# Designing a minibinder for a thioesterase domain-containing protein

A phenylalanine on a target loop meets two helices of the starting design, a 65-residue minibinder. The target is a thioesterase domain-containing protein from Gammaproteobacteria. None of these binders was made or tested; their structures and binding effects are predictions.

Target sequence: MLDVNPVYFPDVESTEWMAMPMPPGDSFDARLDPFQLRKVANGKAEALFDTNTGCQNAQNGFHGGYLAVRAEQVIYLPLFVNRSVAFGRVVTIDLTLQYVAGGTIGLPLLAEVELIHETGRMGFTRGVLKQDDRVLTSFTATLRKLPES

Starting binder: GKVIIKPESLKAIEEAYKNMKEFEKAYGGTYTFEEQVHYIKVYIYLMAPEIPVTEEEIKEFLREQ

Predicted complex (target, then binder):
Amino acid sequence: MLDVNPVYFPDVESTEWMAMPMPPGDSFDARLDPFQLRKVANGKAEALFDTNTGCQNAQNGFHGGYLAVRAEQVIYLPLFVNRSVAFGRVVTIDLTLQYVAGGTIGLPLLAEVELIHETGRMGFTRGVLKQDDRVLTSFTATLRKLPES
Amino acid sequence: GKVIIKPESLKAIEEAYKNMKEFEKAYGGTYTFEEQVHYIKVYIYLMAPEIPVTEEEIKEFLREQ
């Protein structure tokens, strides 16, 4: 069992959720609200986002760009939990989303993401963003693994 | 304190630490001590979960850096 019941787990007794380390300094990702992640299996991960009015569109639903950013943050996770690449060693070639339903601002947003396939240089992942049983967005991604060094 | 870092823990921590320092360099920033502990924990949780590294071992390693 992973013994990471420390102060940086923000009181989540599930113990499997960990805060994703954000980049140090001033960067795009560091300006976003932090989120939690957990490994489900090799090549399969989940992420959990708190939401607030900063995520909304003109219809009091989720801004599509916000959902796209959160999808982009999580499409790499299957490669990490499959031990395929180190943090920061992958870039996005393609991210395609389908906005299939509206959601409720203020309720947690869950990402479920999994590895479809990988080669020495490429990764292919897919996932959904959902609230409870309601799928809001589905997505697929093509990722390129950067060489080490 | 006097925390003995097991050899298998040391290897995992060193790999995580190296990745963390590359990440700092890439973004031009530095993590605080507590952020470094967290980064290394998450890295090991994701990349080497079979190795039972303790927080105390991570902290001892970092104090020596």

Mutations always refer to the binder. Each mutant is built on the running best, initially the starting design, and only improvements are carried forward.

1. Should Lys41Asp/Tyr43Ile/Leu46Trp be considered a downgrade from the running best? Yes, a large predicted downgrade. In helix 2, Tyr43 and Leu46 rest against target Phe87, with Leu46 also reaching target Leu37. The mutant cannot be placed reliably. Tryptophan may be too bulky here, but its effect is not isolated.

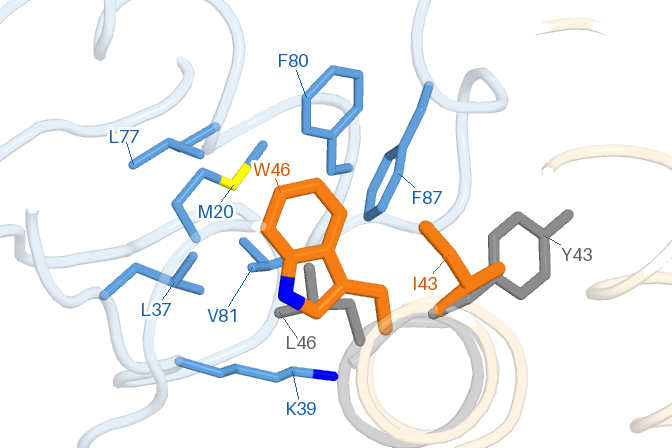
Leu46Trp/Tyr43Ile overlaid on the earlier pose, with old side chains gray, new ones orange and target residues, including Leu37 and Phe87, blue. Only one of the repeated predictions is pictured each time, with dashes for its possible hydrogen bonds; the text goes by what most predictions agree on, which may be fewer bonds.

2. Would the binder bind better or worse after Asn19Ala/Phe23Gln/His38Asn/Met47Gln? Neither; predicted binding is similar. Ala19 gives up a hydrogen bond to the backbone of target Phe87, and Gln23 only grazes the surface Phe23 covered. Gln47 adds hydrogen bonds to the backbone of target Phe80 and Val85, perhaps offsetting those losses.

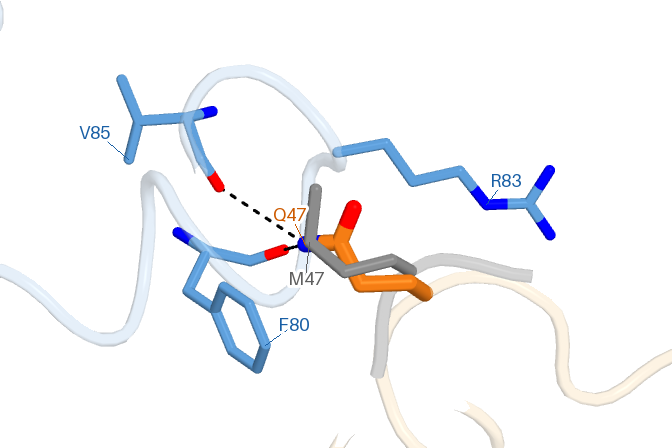
Met47Gln beside target Phe80, Arg83 and Val85.

3. Does Asn19Lys/Val42Met/Glu55Ala bind less well than the running best? Yes, far less well in the prediction, with no dependable pose. Val42 in helix 2 sits against target Met18 and Pro21, where methionine may be too long. Replacing Asn19 also puts its hydrogen bond at risk.

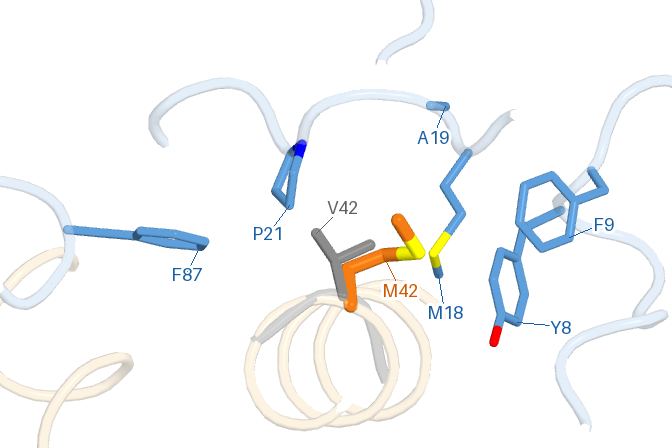
Val42Met overlaid on the earlier pose, near target Met18 and Pro21.

4. In which direction does Phe23Ser/Gln36Arg/Val37Ala/Met47Gln push binding? Sharply downward, as modelled, leaving the pose uncertain. Serine probably cannot replace Phe23 against target Pro23, Pro24 and Phe87. Binder positions 36 and 37 have no lasting target contact beforehand, though changing them could affect the fold.

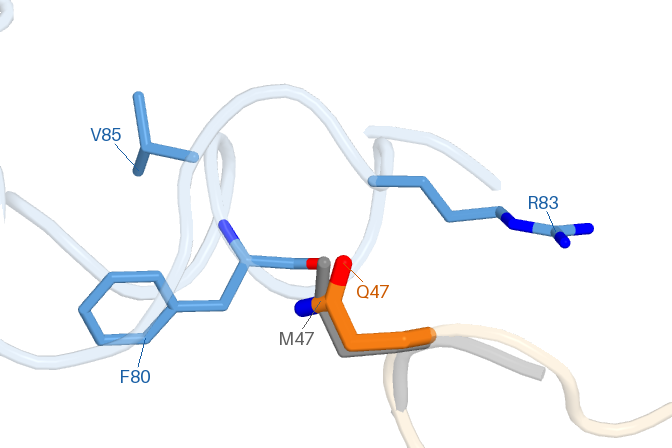
Met47Gln overlaid on the earlier pose, near target Phe80, Arg83 and Val85.

5. Would Phe23Met/His38Asn/Met47Gln disrupt binding? No, it enhances predicted binding and becomes the running best. Gln47's amide bonds to the backbone of target Phe80 and Val85, which Met47 only packed against. Asn38 keeps the hydrogen bond to target Ala19's backbone, while Met23 makes only light contact. The advantage over mutant 2 must come from keeping Asn19, having methionine rather than glutamine at 23, or both.

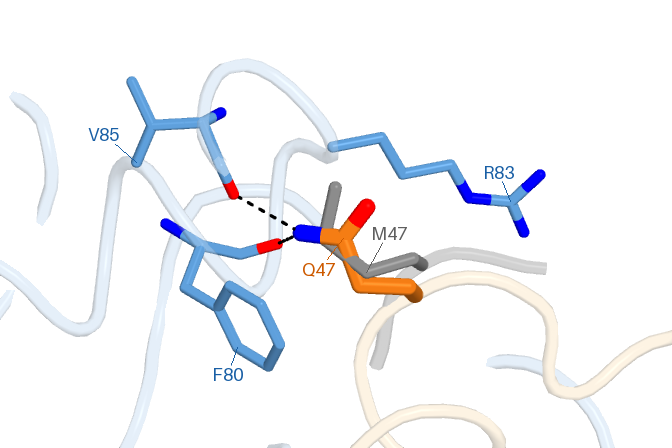
Met47Gln with target Phe80, Arg83 and Val85.

6. Is Gly29Asn/Tyr43Ile/Tyr45Phe/Leu46Ile a downgrade? No, a predicted upgrade, and all four mutations are carried forward. In a shifted pose, loop residue Asn29 lies against target Pro24 and Gly25, and Ile43 retains target Phe80 and Phe87. Ile46 trades target Leu37 and Lys39 for Met18, keeping Phe80 and Val81. Phe45 stays on target Met18 but lacks tyrosine's hydrogen bonds to target Ser14 and Glu16. A more compact, nonpolar helix face may suit this greasy patch.

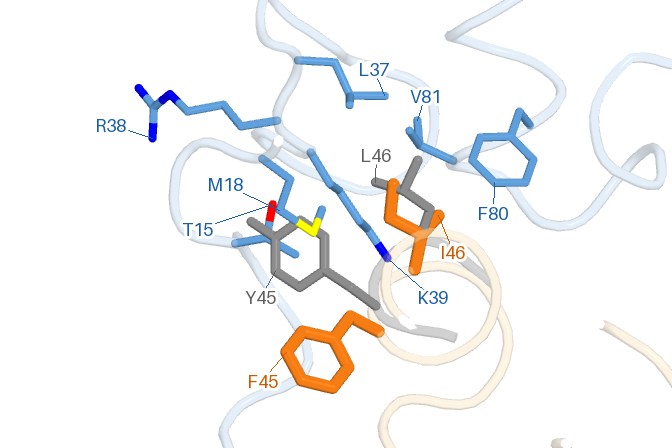
Leu46Ile/Tyr45Phe among target Met18, Leu37, Phe80 and Val81.

7. Would binding be better or worse after Phe45Tyr/Ile46Leu/Gln47Met? Much worse, by prediction. The pose shifts as Tyr45 regains its hydrogen bonds and Leu46 moves to target Leu37 and Phe87. Met47 loses glutamine's bonds to the backbone of target Phe80 and Val85. Tyrosine's added contacts apparently cannot make up for what is surrendered.

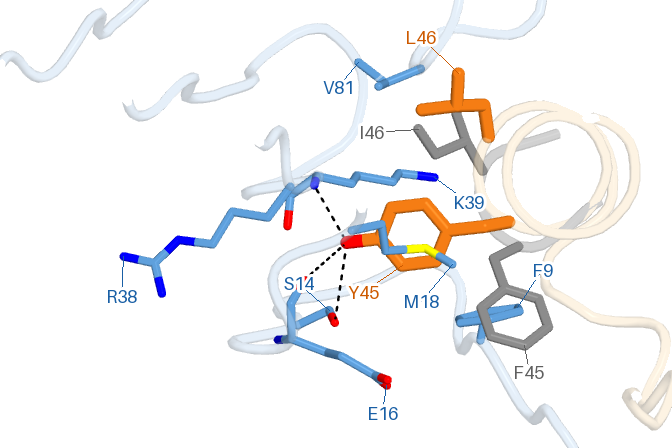
Ile46Leu/Phe45Tyr among target Ser14, Glu16, Met18 and Lys39.

8. Does Met23Val/Tyr31Leu/Phe45Ile/Pro49Asp bind less well than the running best? Yes, computed binding is far weaker, and no convincing pose emerges. Loop residue Tyr31 bonds to the backbone of target Met22, which a leucine side chain cannot do. The other mutations may disturb packing on target Phe87, Met18 and Arg83.

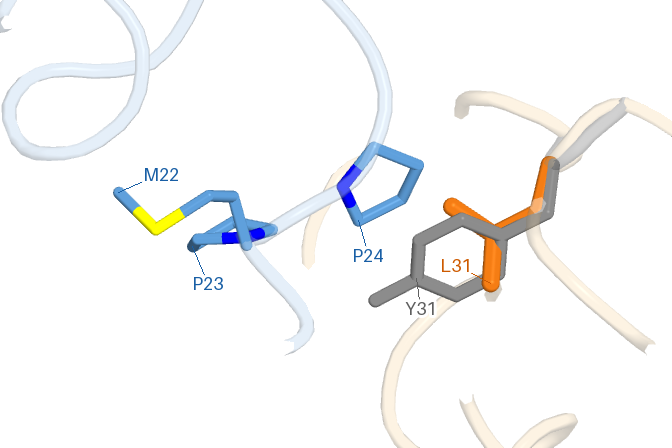
Tyr31Leu overlaid on the earlier pose, near target Met22, Pro23 and Pro24.

9. Which way does Glu24Arg/Ile43Trp/Pro52Ala push binding? Steeply downward in the prediction, without a trustworthy pose. Of the residues replaced, only Ile43 is firmly in the interface, against target Phe80 and Phe87. Tryptophan may overcrowd that space.

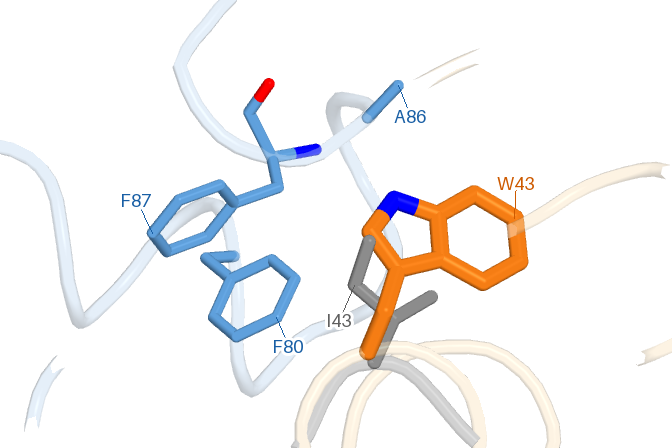
Ile43Trp overlaid on the earlier pose, near target Phe80, Ala86 and Phe87.

10. Would Pro7Lys/Asn29Gly/Phe45Tyr/Ile46Leu disrupt binding? Yes, severe disruption is predicted, and the placement is unclear. Glycine removes the side chain lying on target Pro24 and Gly25. Tyr45 and Leu46 return as in mutant 7, now with Gln47 intact, suggesting that Phe45 and Ile46 together fit better around target Met18.

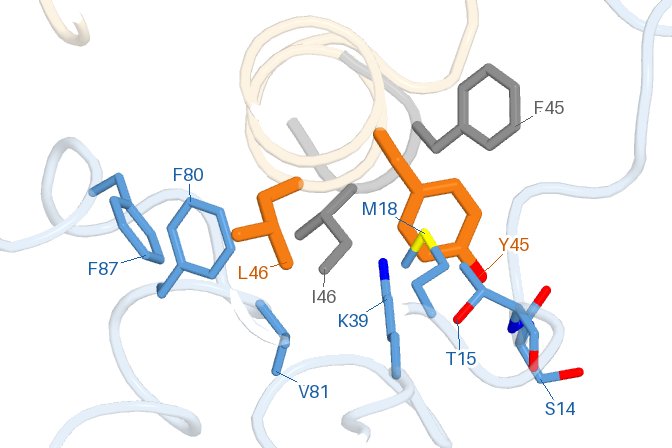
Ile46Leu/Phe45Tyr overlaid on the earlier pose, near target Met18, Phe80 and Val81.

11. Should Asn19Trp/Tyr31Ile/Tyr39Leu/Glu50Ile count as a downgrade? Yes, a major one as computed, with no reliable pose. It replaces side chains that bond to the backbone of target Phe87 and Met22, and removes Glu50's salt bridge with target Arg83. Hydrophobic replacements probably leave these polar partners unsatisfied.

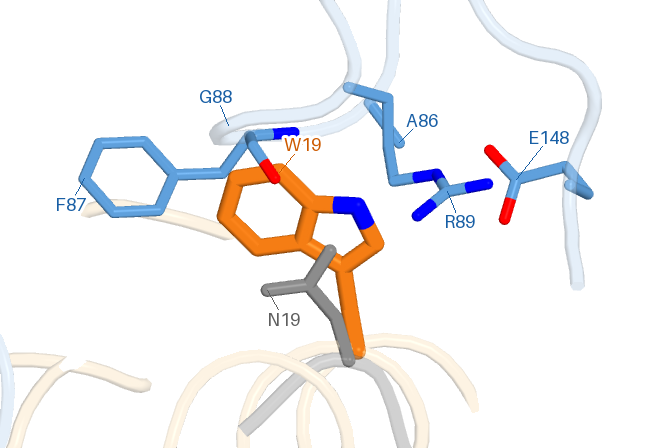
Asn19Trp overlaid on the earlier pose, near target Phe87, Gly88 and Arg89.

12. Would the binder do better or worse with Met23Thr/Tyr27Leu/Ile44Ala? Far worse, the prediction says, and its position is unresolved. In helix 1, Tyr27 covers target Pro23, Pro24 and Ser27, while Met23 meets target Phe87. Aromatic rings stack well on prolines, so leucine may be a poor substitute.

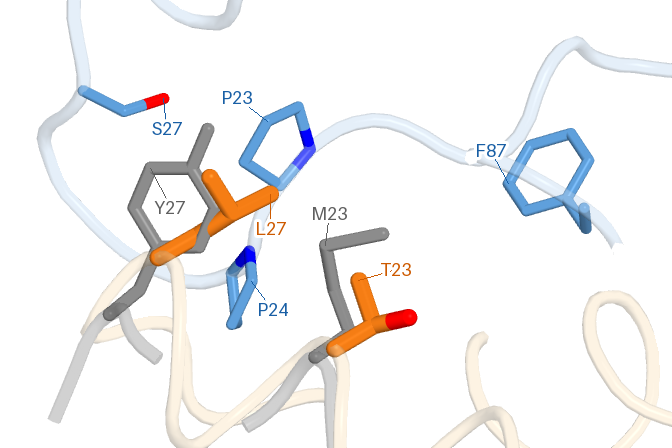
Tyr27Leu/Met23Thr overlaid on the earlier pose, near target Pro23, Pro24 and Phe87.

13. Does Met23Phe/Tyr39Phe/Phe45Met bind less well? No, it is expected to bind about as well, so the running best stands. Phe23 keeps target Phe87 and adds target Pro23, Phe39 holds target Pro21 and Phe87, and Met45 stays on target Met18. Nonpolar packing seems sufficient at these positions.

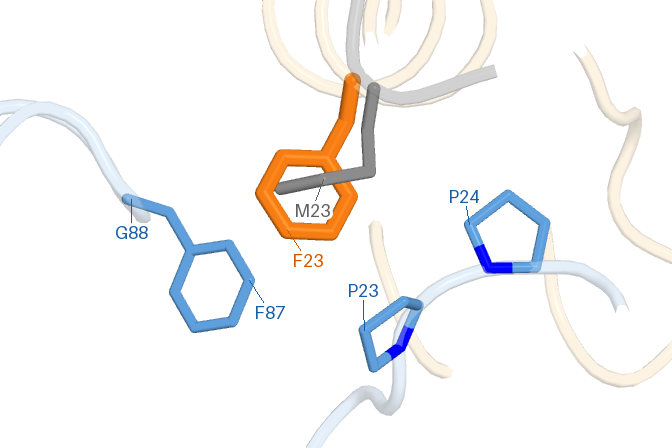
Met23Phe beside target Pro23, Pro24 and Phe87.

14. In which direction does Asn19Ala/Asn29Gly/Ile43Tyr move binding? Far downward, as modelled. The pose shifts, Ala19 loses the hydrogen bond to target Phe87, Gly29 merely brushes target Pro24, and Tyr43 lacks isoleucine's contact with target Phe80. Any of these losses could contribute.

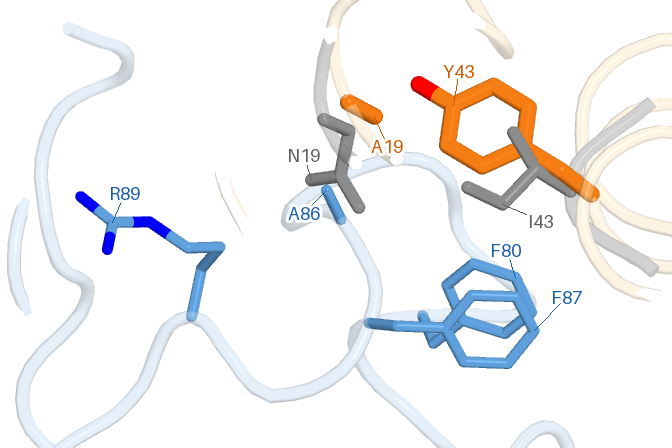
Ile43Tyr/Asn19Ala beside target Phe80, Ala86 and Phe87.

15. Would Tyr27Ile/Tyr31Phe/Phe45Asn disrupt binding? Yes, predicted binding suffers badly, and no clear pose is found. The mutant lacks Tyr27's ring over the target prolines, Tyr31's hydroxyl for the backbone of target Met22, and a hydrophobic partner for target Met18. These costs may add up.

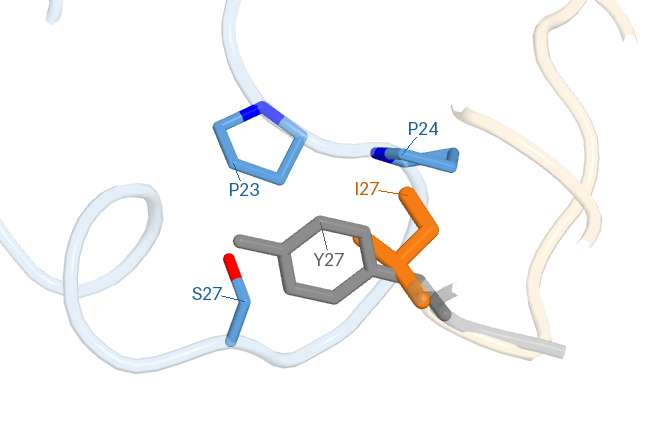
Tyr27Ile overlaid on the earlier pose, near target Pro23, Pro24 and Ser27.

16. Is Asn19Leu/Val42Trp/Phe45Gln a step down from the running best? Yes, a big predicted step down, in a different pose. Trp42 reaches additional target residues, including Phe9 and Pro10, but Leu19 loses the bond to target Phe87, and Gln45 leaves target Met18 for Val7. The large ring may force the binder out of position.

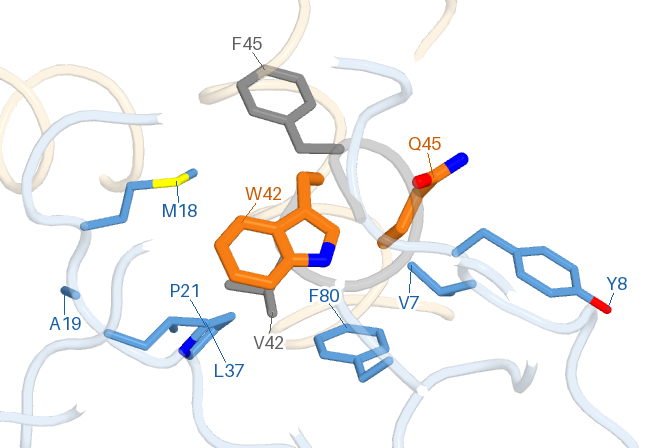
Val42Trp/Phe45Gln among target Val7, Met18, Pro21 and Phe80.

17. Would binding be better or worse after Asn19Ile/Val42Leu/Ile43Leu? Much worse, as computed, with no credible pose. Isoleucine cannot make Asn19's side-chain hydrogen bond. The leucines preserve hydrophobicity but branch differently, and may fit poorly against target Met18, Pro21, Phe80 and Phe87.

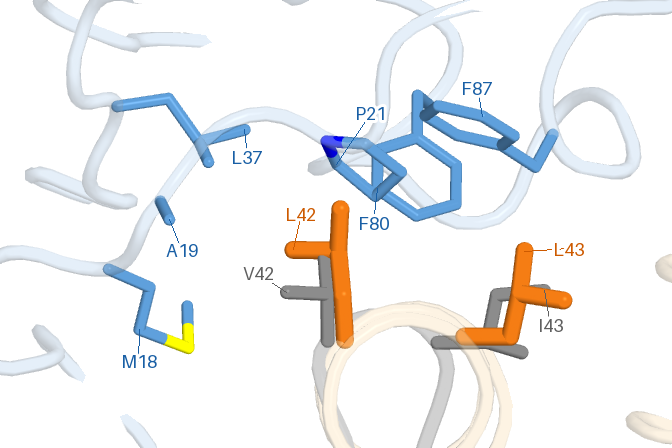
Val42Leu/Ile43Leu overlaid on the earlier pose, near target Met18, Pro21, Phe80 and Phe87.

The best design overall is mutant 6, which carries Phe23Met/Gly29Asn/His38Asn/Tyr43Ile/Tyr45Phe/Leu46Ile/Met47Gln relative to the start. It is predicted to bind far better than the starting design, with a confidently modelled interface.

Final binder: GKVIIKPESLKAIEEAYKNMKEMEKAYGNTYTFEEQVNYIKVIIFIQAPEIPVTEEEIKEFLREQ

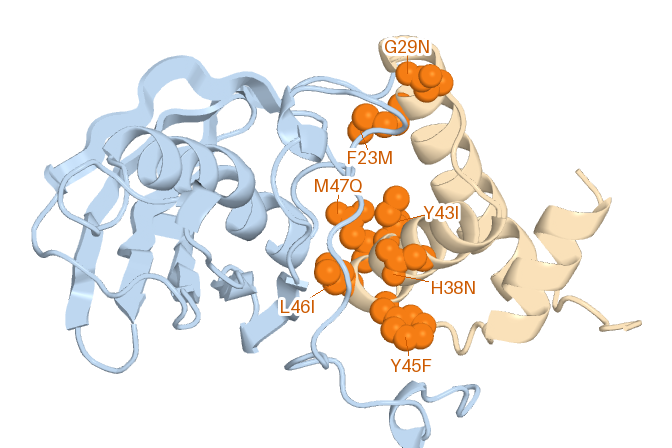
The final complex, with the target pale blue, the binder pale orange and side chains that differ from the start as orange spheres.

What does this target want from a binder? The predictions favor a compact hydrophobic face on helix 2, with Val42, Ile43 and Ile46 covering the patch formed by target Met18, Pro21, Phe80, Val81 and Phe87. Beside them, they accept phenylalanine or methionine at binder positions 23 and 45, and tyrosine or phenylalanine at 39. Tyr27, Asn29 and Tyr31 cover the target's proline-rich loop.

They also favor polar side chains that reach the target's backbone: Asn19 to Phe87, Tyr31 to Met22, Asn38 to Ala19, and Gln47 to Phe80 and Val85. Binder Glu50 pairs with target Arg83.

Because every mutation comes in a group, warnings about single positions are inferences. Still, the predictions argue against enlarging Val42, putting tryptophan at 43 or 46, restoring Tyr45 and Leu46 together, placing a polar amide at 45, or giving up Asn19, Tyr27 or Tyr31.